Reading mutations in a minibinder against a flavin reductase

The target is a flavin reductase family protein from Pseudomonadota. Its site includes a helix carrying K14, R17 and M20, another running from T86 to G93, the adjoining loop residues K94 and D95, and a loop from Y157 to F162.

Target sequence: MADSVTPPDMLTPKQWRAAMGAFPSGVTIVTSWQNGKPIGTTISAFSSLSLVPPLLLVCMDYKNPALTPIEETKVFGVNILGCDSTHLALHFGKDPDADRFASVNYRARAGGAPQLSDAPVFIDCTLEHSYEGGDHKIFVGRGIHIEHAHVTAPLLYHKGTFPTFEPR

The starting binder has 64 residues and meets the site mainly through its N-terminal loop, its first two helices and the loop between them.

Starting binder: MFPIRLSDLSSEEKAELLRQIKEAVKKAMDDLGDSKDEVIESLYEMFGGNDEDFLYILNQIFNQ

All structures and binding outcomes here are computed, and none is measured. Each variant is compared with the template, the best design up to that point. Mutations always refer to the binder.

What does Q20→Y + D34→E do to the strength of the complex?

Prediction: It weakens it greatly, and the variant cannot be placed reliably. In the template, Q20 on helix 1 hydrogen-bonds to the backbone of target F162, while loop residue D34 engages target H91 and R100. Either larger side chain could upset these polar contacts.

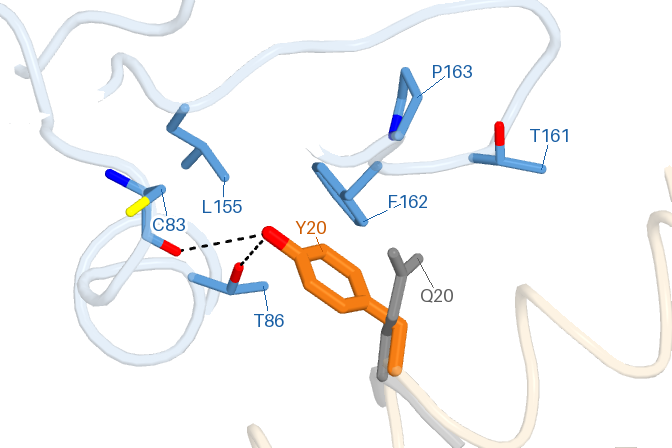
Q20→Y near target T86, T161 and F162, with the old side chain gray, the new one orange and target residues blue. Throughout, dashed lines are the polar contacts of just the one model drawn; the text follows the consensus of the predictions, so the two can differ.

Would L17→I + V25→Q tighten or loosen the grip on the target?

Prediction: Loosen it, leaving the binding position uncertain. On helix 1, L17 rests against target T161 and V25 grazes target L90. Isoleucine branches close to the backbone, and glutamine brings polarity beside a leucine; either might fit poorly.

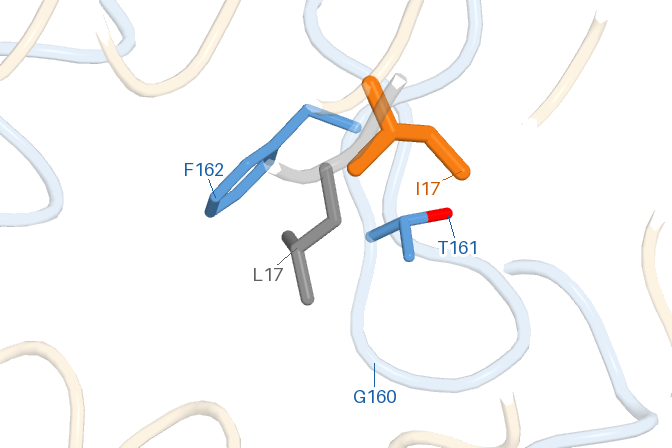
L17→I near target G160, T161 and F162.

Summarise the binding consequence of R5→K + L17→M.

Prediction: Enhanced binding, so this becomes the template. Loop position 5 has no lasting contact either way, and M17 keeps the contact with target T161. On helix 2, binder S42 gains a hydrogen bond to the target K94 backbone, and M46 meets target L90. Flexible methionine may let the helices settle better.

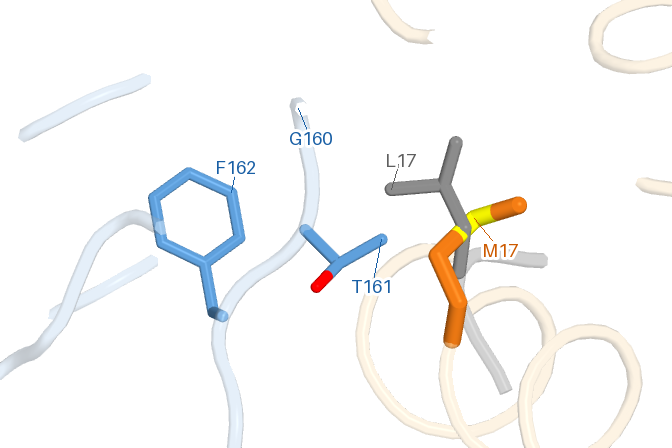
L17→M beside target G160, T161 and F162.

If the template acquires P3→Y + K5→D + K27→R + V39→M, which way does binding move?

Prediction: Upward, and all four are carried forward. P3 touched target R17; Y3 also reaches M20 and makes a backbone hydrogen bond to Y157, although binder F2 gives up R17 and M20. D5 comes near target K14, a suitable neighbour for an acid. R27 keeps target H87 and adds a hydrogen bond to the D84 backbone. M39 reaches target L90 and K94, which valine did not. The credit cannot be divided.

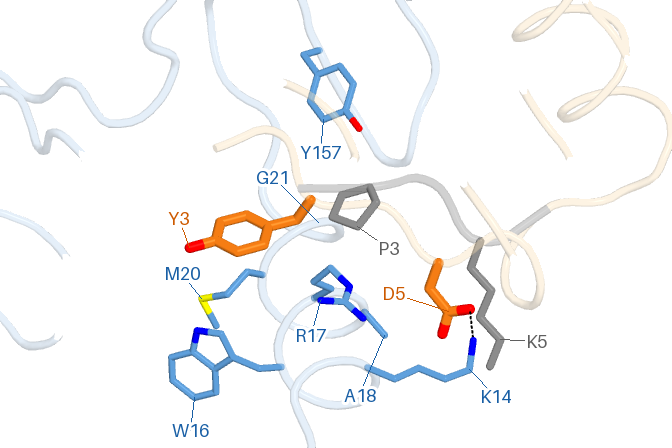
P3→Y + K5→D among target K14, R17, A18, M20 and Y157.

How does S42→A + M46→V affect the strength of the complex?

Prediction: It weakens it. Alanine lacks the hydroxyl with which S42 bonds to the backbone of target L90. M46 lies against target L90 and G93, whereas the shorter valine only skims L90 and Y157. Both plausibly loosen helix 2.

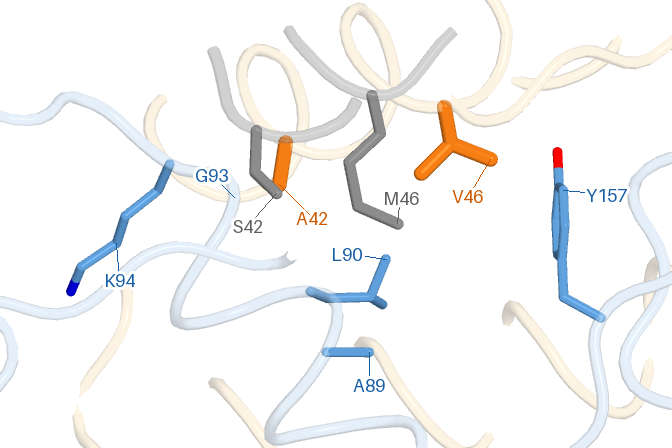
S42→A + M46→V facing target L90, G93, K94 and Y157.

Does L32→M + M39→Q tighten or loosen the hold?

Prediction: It loosens it. At the end of helix 1, M32 keeps leucine's contacts with target H87 and H91 and trades packing against S103 for L88. Q39 hardly reaches target L90 and loses K94, suggesting that a polar amide replaces methionine poorly here.

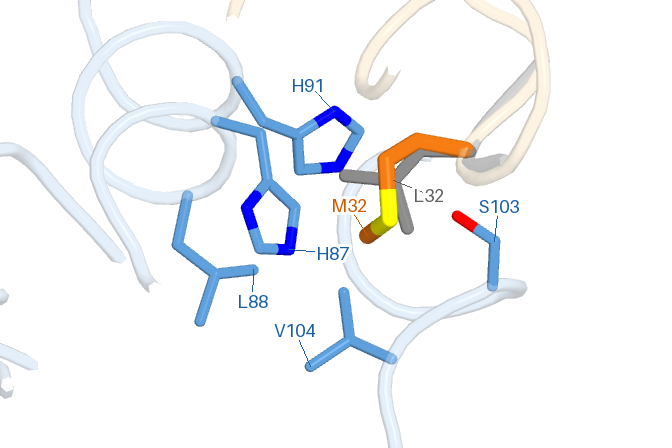
L32→M among target H87, L88, H91 and S103.

What is the binding consequence of M17→S + L32→N?

Prediction: Reduced binding. S17 gains a hydrogen bond to the target G160 backbone, and N32 hydrogen-bonds to target S103. However, packing against G160, H87 and S103 is lost. The new bonds apparently do not repay the lost nonpolar contact.

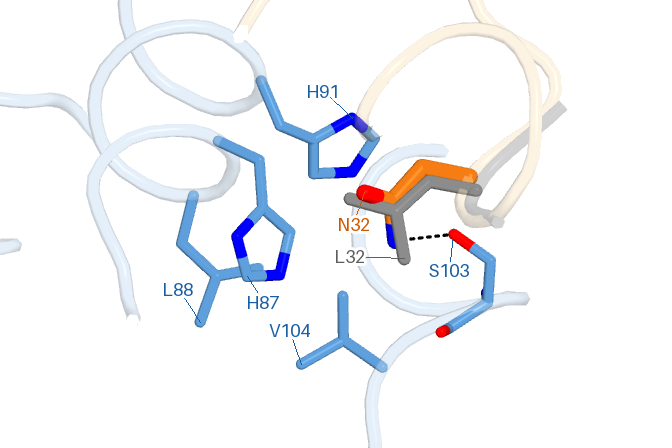
L32→N beside target H87, H91 and S103.

Suppose the template takes on E13→K + A28→K + M46→Q + G49→K. Where does binding go?

Prediction: Sharply downward, with no dependable placement. E13, A28 and G49 lie at the margins, by target T161, H87 and R17 respectively, while M46 covers target L90 and G93. Three added lysines may be repelled by the site's basic residues, and glutamine makes a nonpolar contact polar.

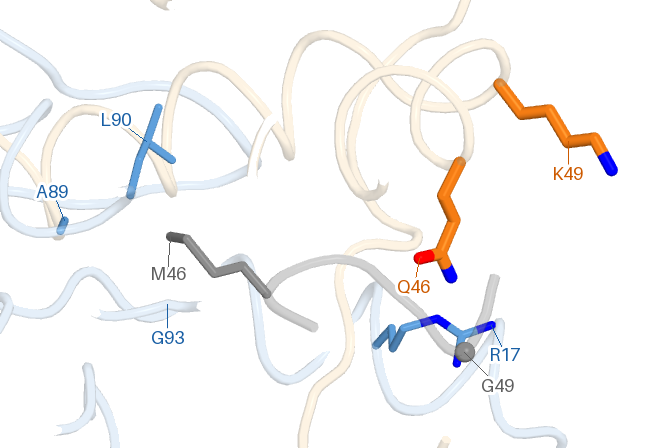
M46→Q + G49→K, overlaid on the template's pose, near target R17, L90 and G93.

What does I4→V + N50→D do to the complex?

Prediction: It strengthens it, giving a new template. V4 retains target G160 and adds K159. In the loop after helix 2, N50 only brushed target K14, but D50 forms salt bridges with both K14 and R17. Charge pairing is an attractive explanation, though valine may contribute. Binder M17 loses its contact with target T161.

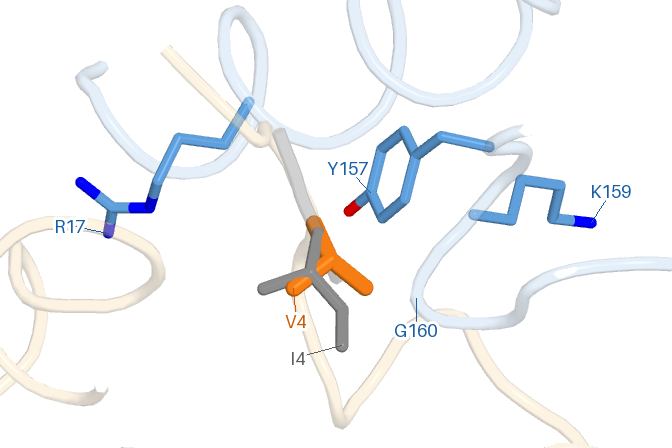
I4→V near target Y157, K159 and G160.

Would Y3→Q + E13→D + D34→E + D50→A tighten or loosen the grip?

Prediction: Loosen it considerably. Q3 keeps target R17 but loses M20 and the bond to Y157. Salt bridges also disappear: to target K159 from position 13, to R100 from 34, and to K14 and R17 from 50. Even swapping one acid for another can break a pair, presumably by changing its reach.

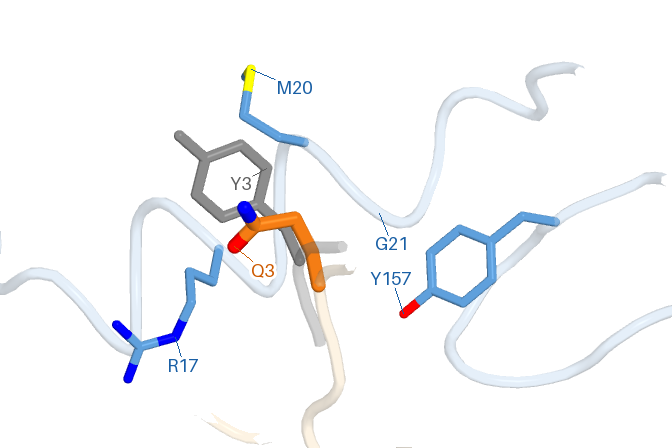
Y3→Q beside target R17, M20 and Y157.

Summarise how A24→V + D53→Q affects binding.

Prediction: Greatly reduced binding. On helix 1, V24 touches target T86 and L90 just as alanine did. On helix 3, a faint contact with target K14 gives way to one with R17. These contacts do not explain so large a drop; crowding at 24 or the lost charge might.

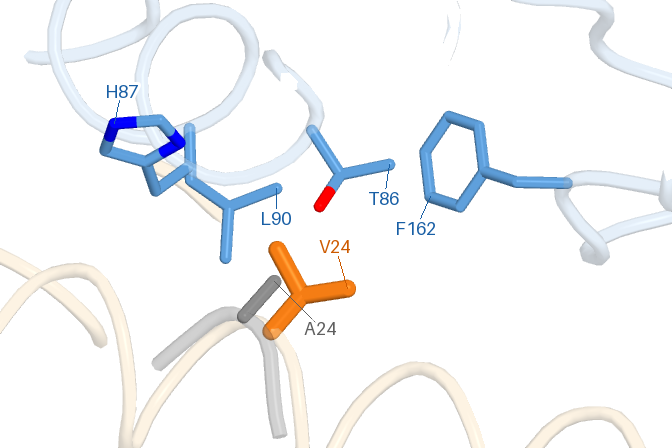
A24→V facing target T86, H87 and L90.

If the template gains Y3→E + I21→L + V25→A + S42→A, which way does binding move?

Prediction: Downward. E3 preserves tyrosine's contacts, and L21 remains peripheral, like isoleucine. The clearer losses concern target L90: A25 scarcely reaches it, and A42 again cannot bond to its backbone.

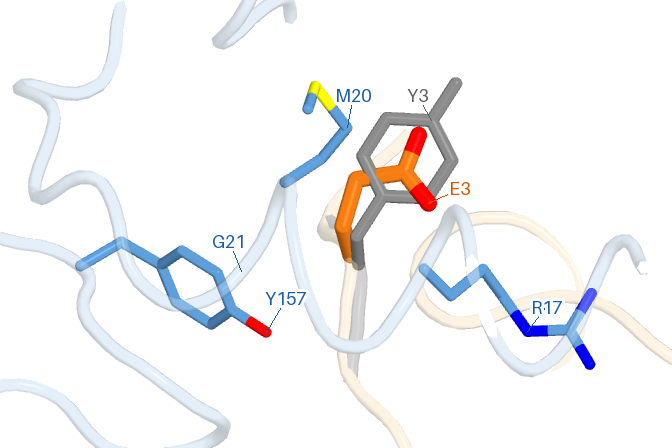
Y3→E near target R17, M20 and Y157.

What does E13→P + Q20→M do to the strength of the complex?

Prediction: It weakens it severely. P13 loses the salt bridge to target K159, and proline may disturb helix 1. M20 still lies against target F162 but cannot make glutamine's hydrogen bond. New nonpolar contacts with F162, from binder I21 and M46, seem not to compensate.

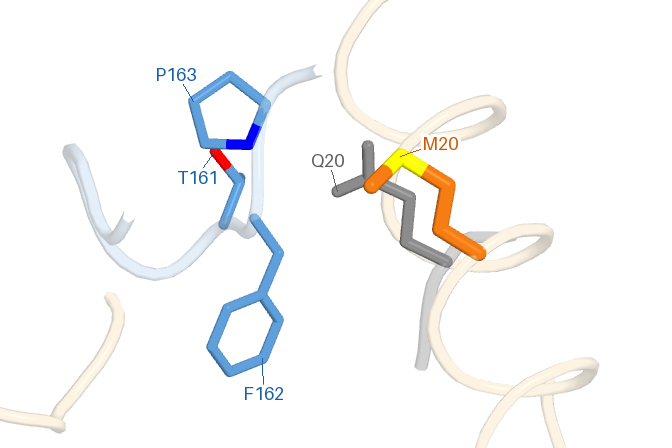
Q20→M beside target T161, F162 and P163.

Does D5→N + L32→F + M39→K + E41→F tighten or loosen the hold?

Prediction: It loosens it markedly. N5 drops the salt bridge to target K14. F32 adds target L88 and V104 but loses the backbone bond to S103. K39 bonds to the target L90 backbone, yet puts a positive charge near R100. F41 abandons glutamate's contacts with target K94 and D95. Any of these could matter.

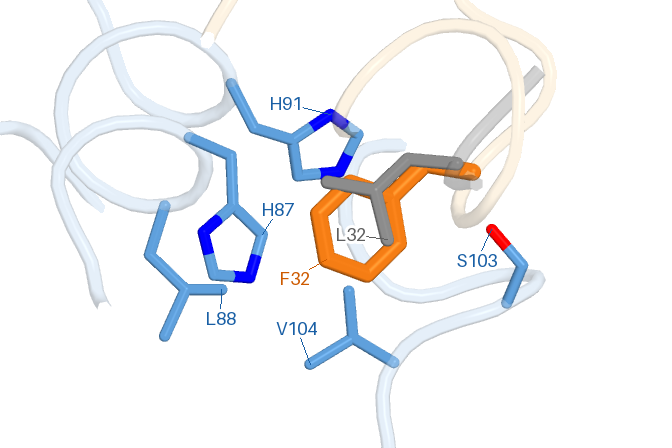
L32→F among target H87, L88, H91, S103 and V104.

What is the binding consequence of Q20→M + R27→L + S42→E + G49→Q?

Prediction: Much reduced binding. Positions 20, 27 and 42 still touch the target but lose their hydrogen bonds to the backbone of F162, D84 and L90 respectively. Q49 bonds to target R17, as glycine's backbone already did. Contact alone appears insufficient where target backbone offers a polar partner.

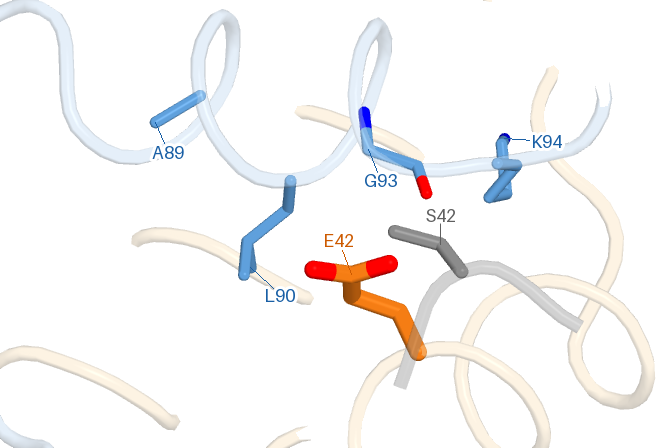
S42→E facing target L90, G93 and K94.

With L18→I + E45→N added to the template, which direction does binding take?

Prediction: Upward, and both mutations are kept. Position 18 makes no steady contact in either form. On helix 2, E45 merely grazed target G93, whereas N45 hydrogen-bonds to the G93 backbone and to D95. A neutral amide that donates hydrogen bonds probably suits this spot better than an acid.

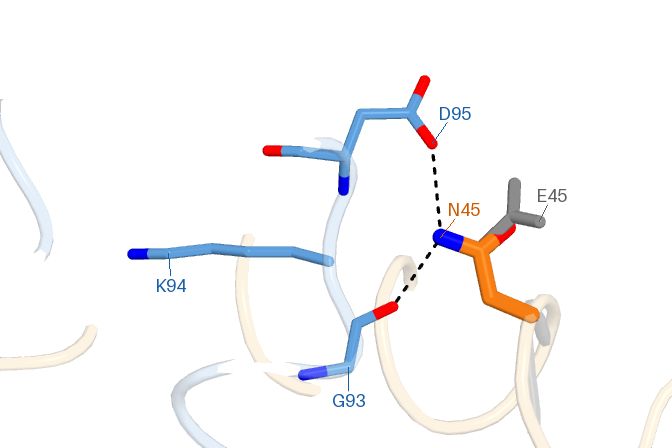
E45→N beside target G93, K94 and D95.

How does F2→Y + L9→I + E16→D + A24→Y affect the strength of the complex?

Prediction: It weakens it greatly, and no trustworthy binding position emerges. F2 nestles among target V27, T42, S44 and Y157, where an extra hydroxyl may not fit. Tyrosine may likewise crowd target T86 and L90 at position 24. L9 and E16 touch target K159 and T161 respectively, so their replacements could also contribute.

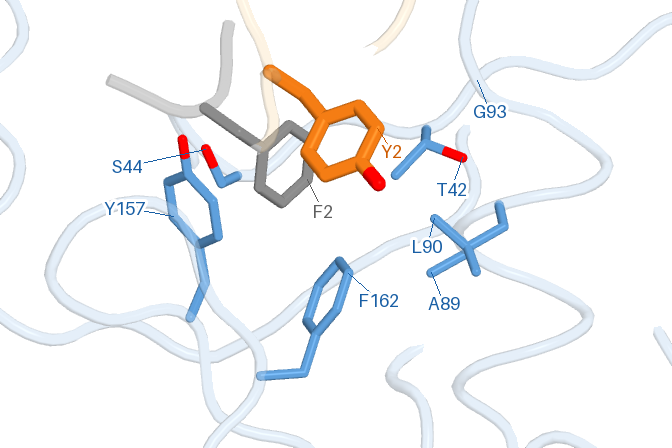
F2→Y among target T42, S44, Y157 and F162.

Would D5→M + M17→P + S42→F + N45→G tighten or loosen the grip?

Prediction: Loosen it a great deal, and the binder shifts position. M5 loses the salt bridge to target K14, and P17 trades target G160 for T161. F42 touches more residues but forfeits the bond to target L90, while G45 loses both of asparagine's bonds. Proline and glycine may also destabilise their helices.

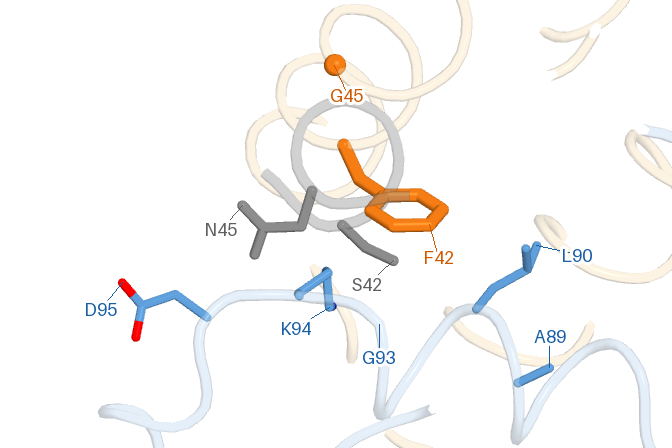
S42→F + N45→G near target L90, G93, K94 and D95.

The best design overall is the template formed by L18→I + E45→N. Relative to the start it carries P3→Y + I4→V + R5→D + L17→M + L18→I + K27→R + V39→M + E45→N + N50→D. It is predicted to bind far better, with a confidently modelled interface.

Final binder: MFYVDLSDLSSEEKAEMIRQIKEAVKRAMDDLGDSKDEMIESLYNMFGGDDEDFLYILNQIFNQ

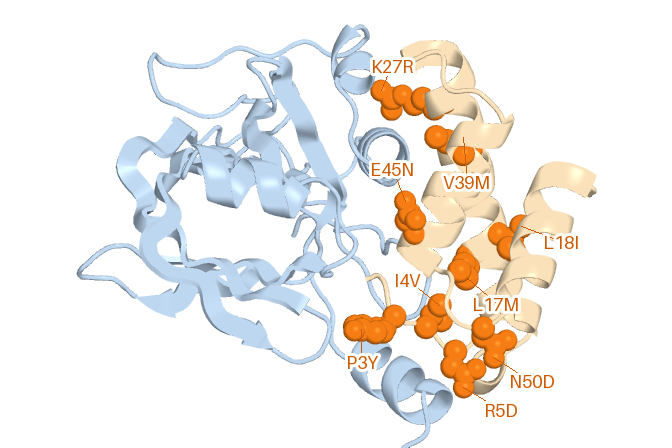
The final complex, with the target pale blue, the binder pale orange and side chains that differ from the start as orange spheres.

What does this target want from a binder? Since mutations always came in groups, individual preferences are inferences. The predictions favor an N-terminal loop with F2 and Y3 making backbone hydrogen bonds to target Y157, and V4 lying against K159 and G160. They favor acids at binder positions 5, 50 and 53, facing target K14 and, for D50, R17 as well.

Along the helices, the predictions favor side chains that hydrogen-bond to target backbone: Q20 to F162, R27 to D84, S42 to L90 and N45 to G93. Around these belong nonpolar residues, with M17 by target G160, a small A24 together with V25, M39 and M46 around target L90, and L32 against target H87 and H91. Aspartate is preferred at 34, also beside H91.

The changes to avoid, on these predictions, are replacing Q20 or S42, enlarging A24, making the nonpolar contacts polar, adding positive charge near the target's basic residues, and putting proline in helix 1.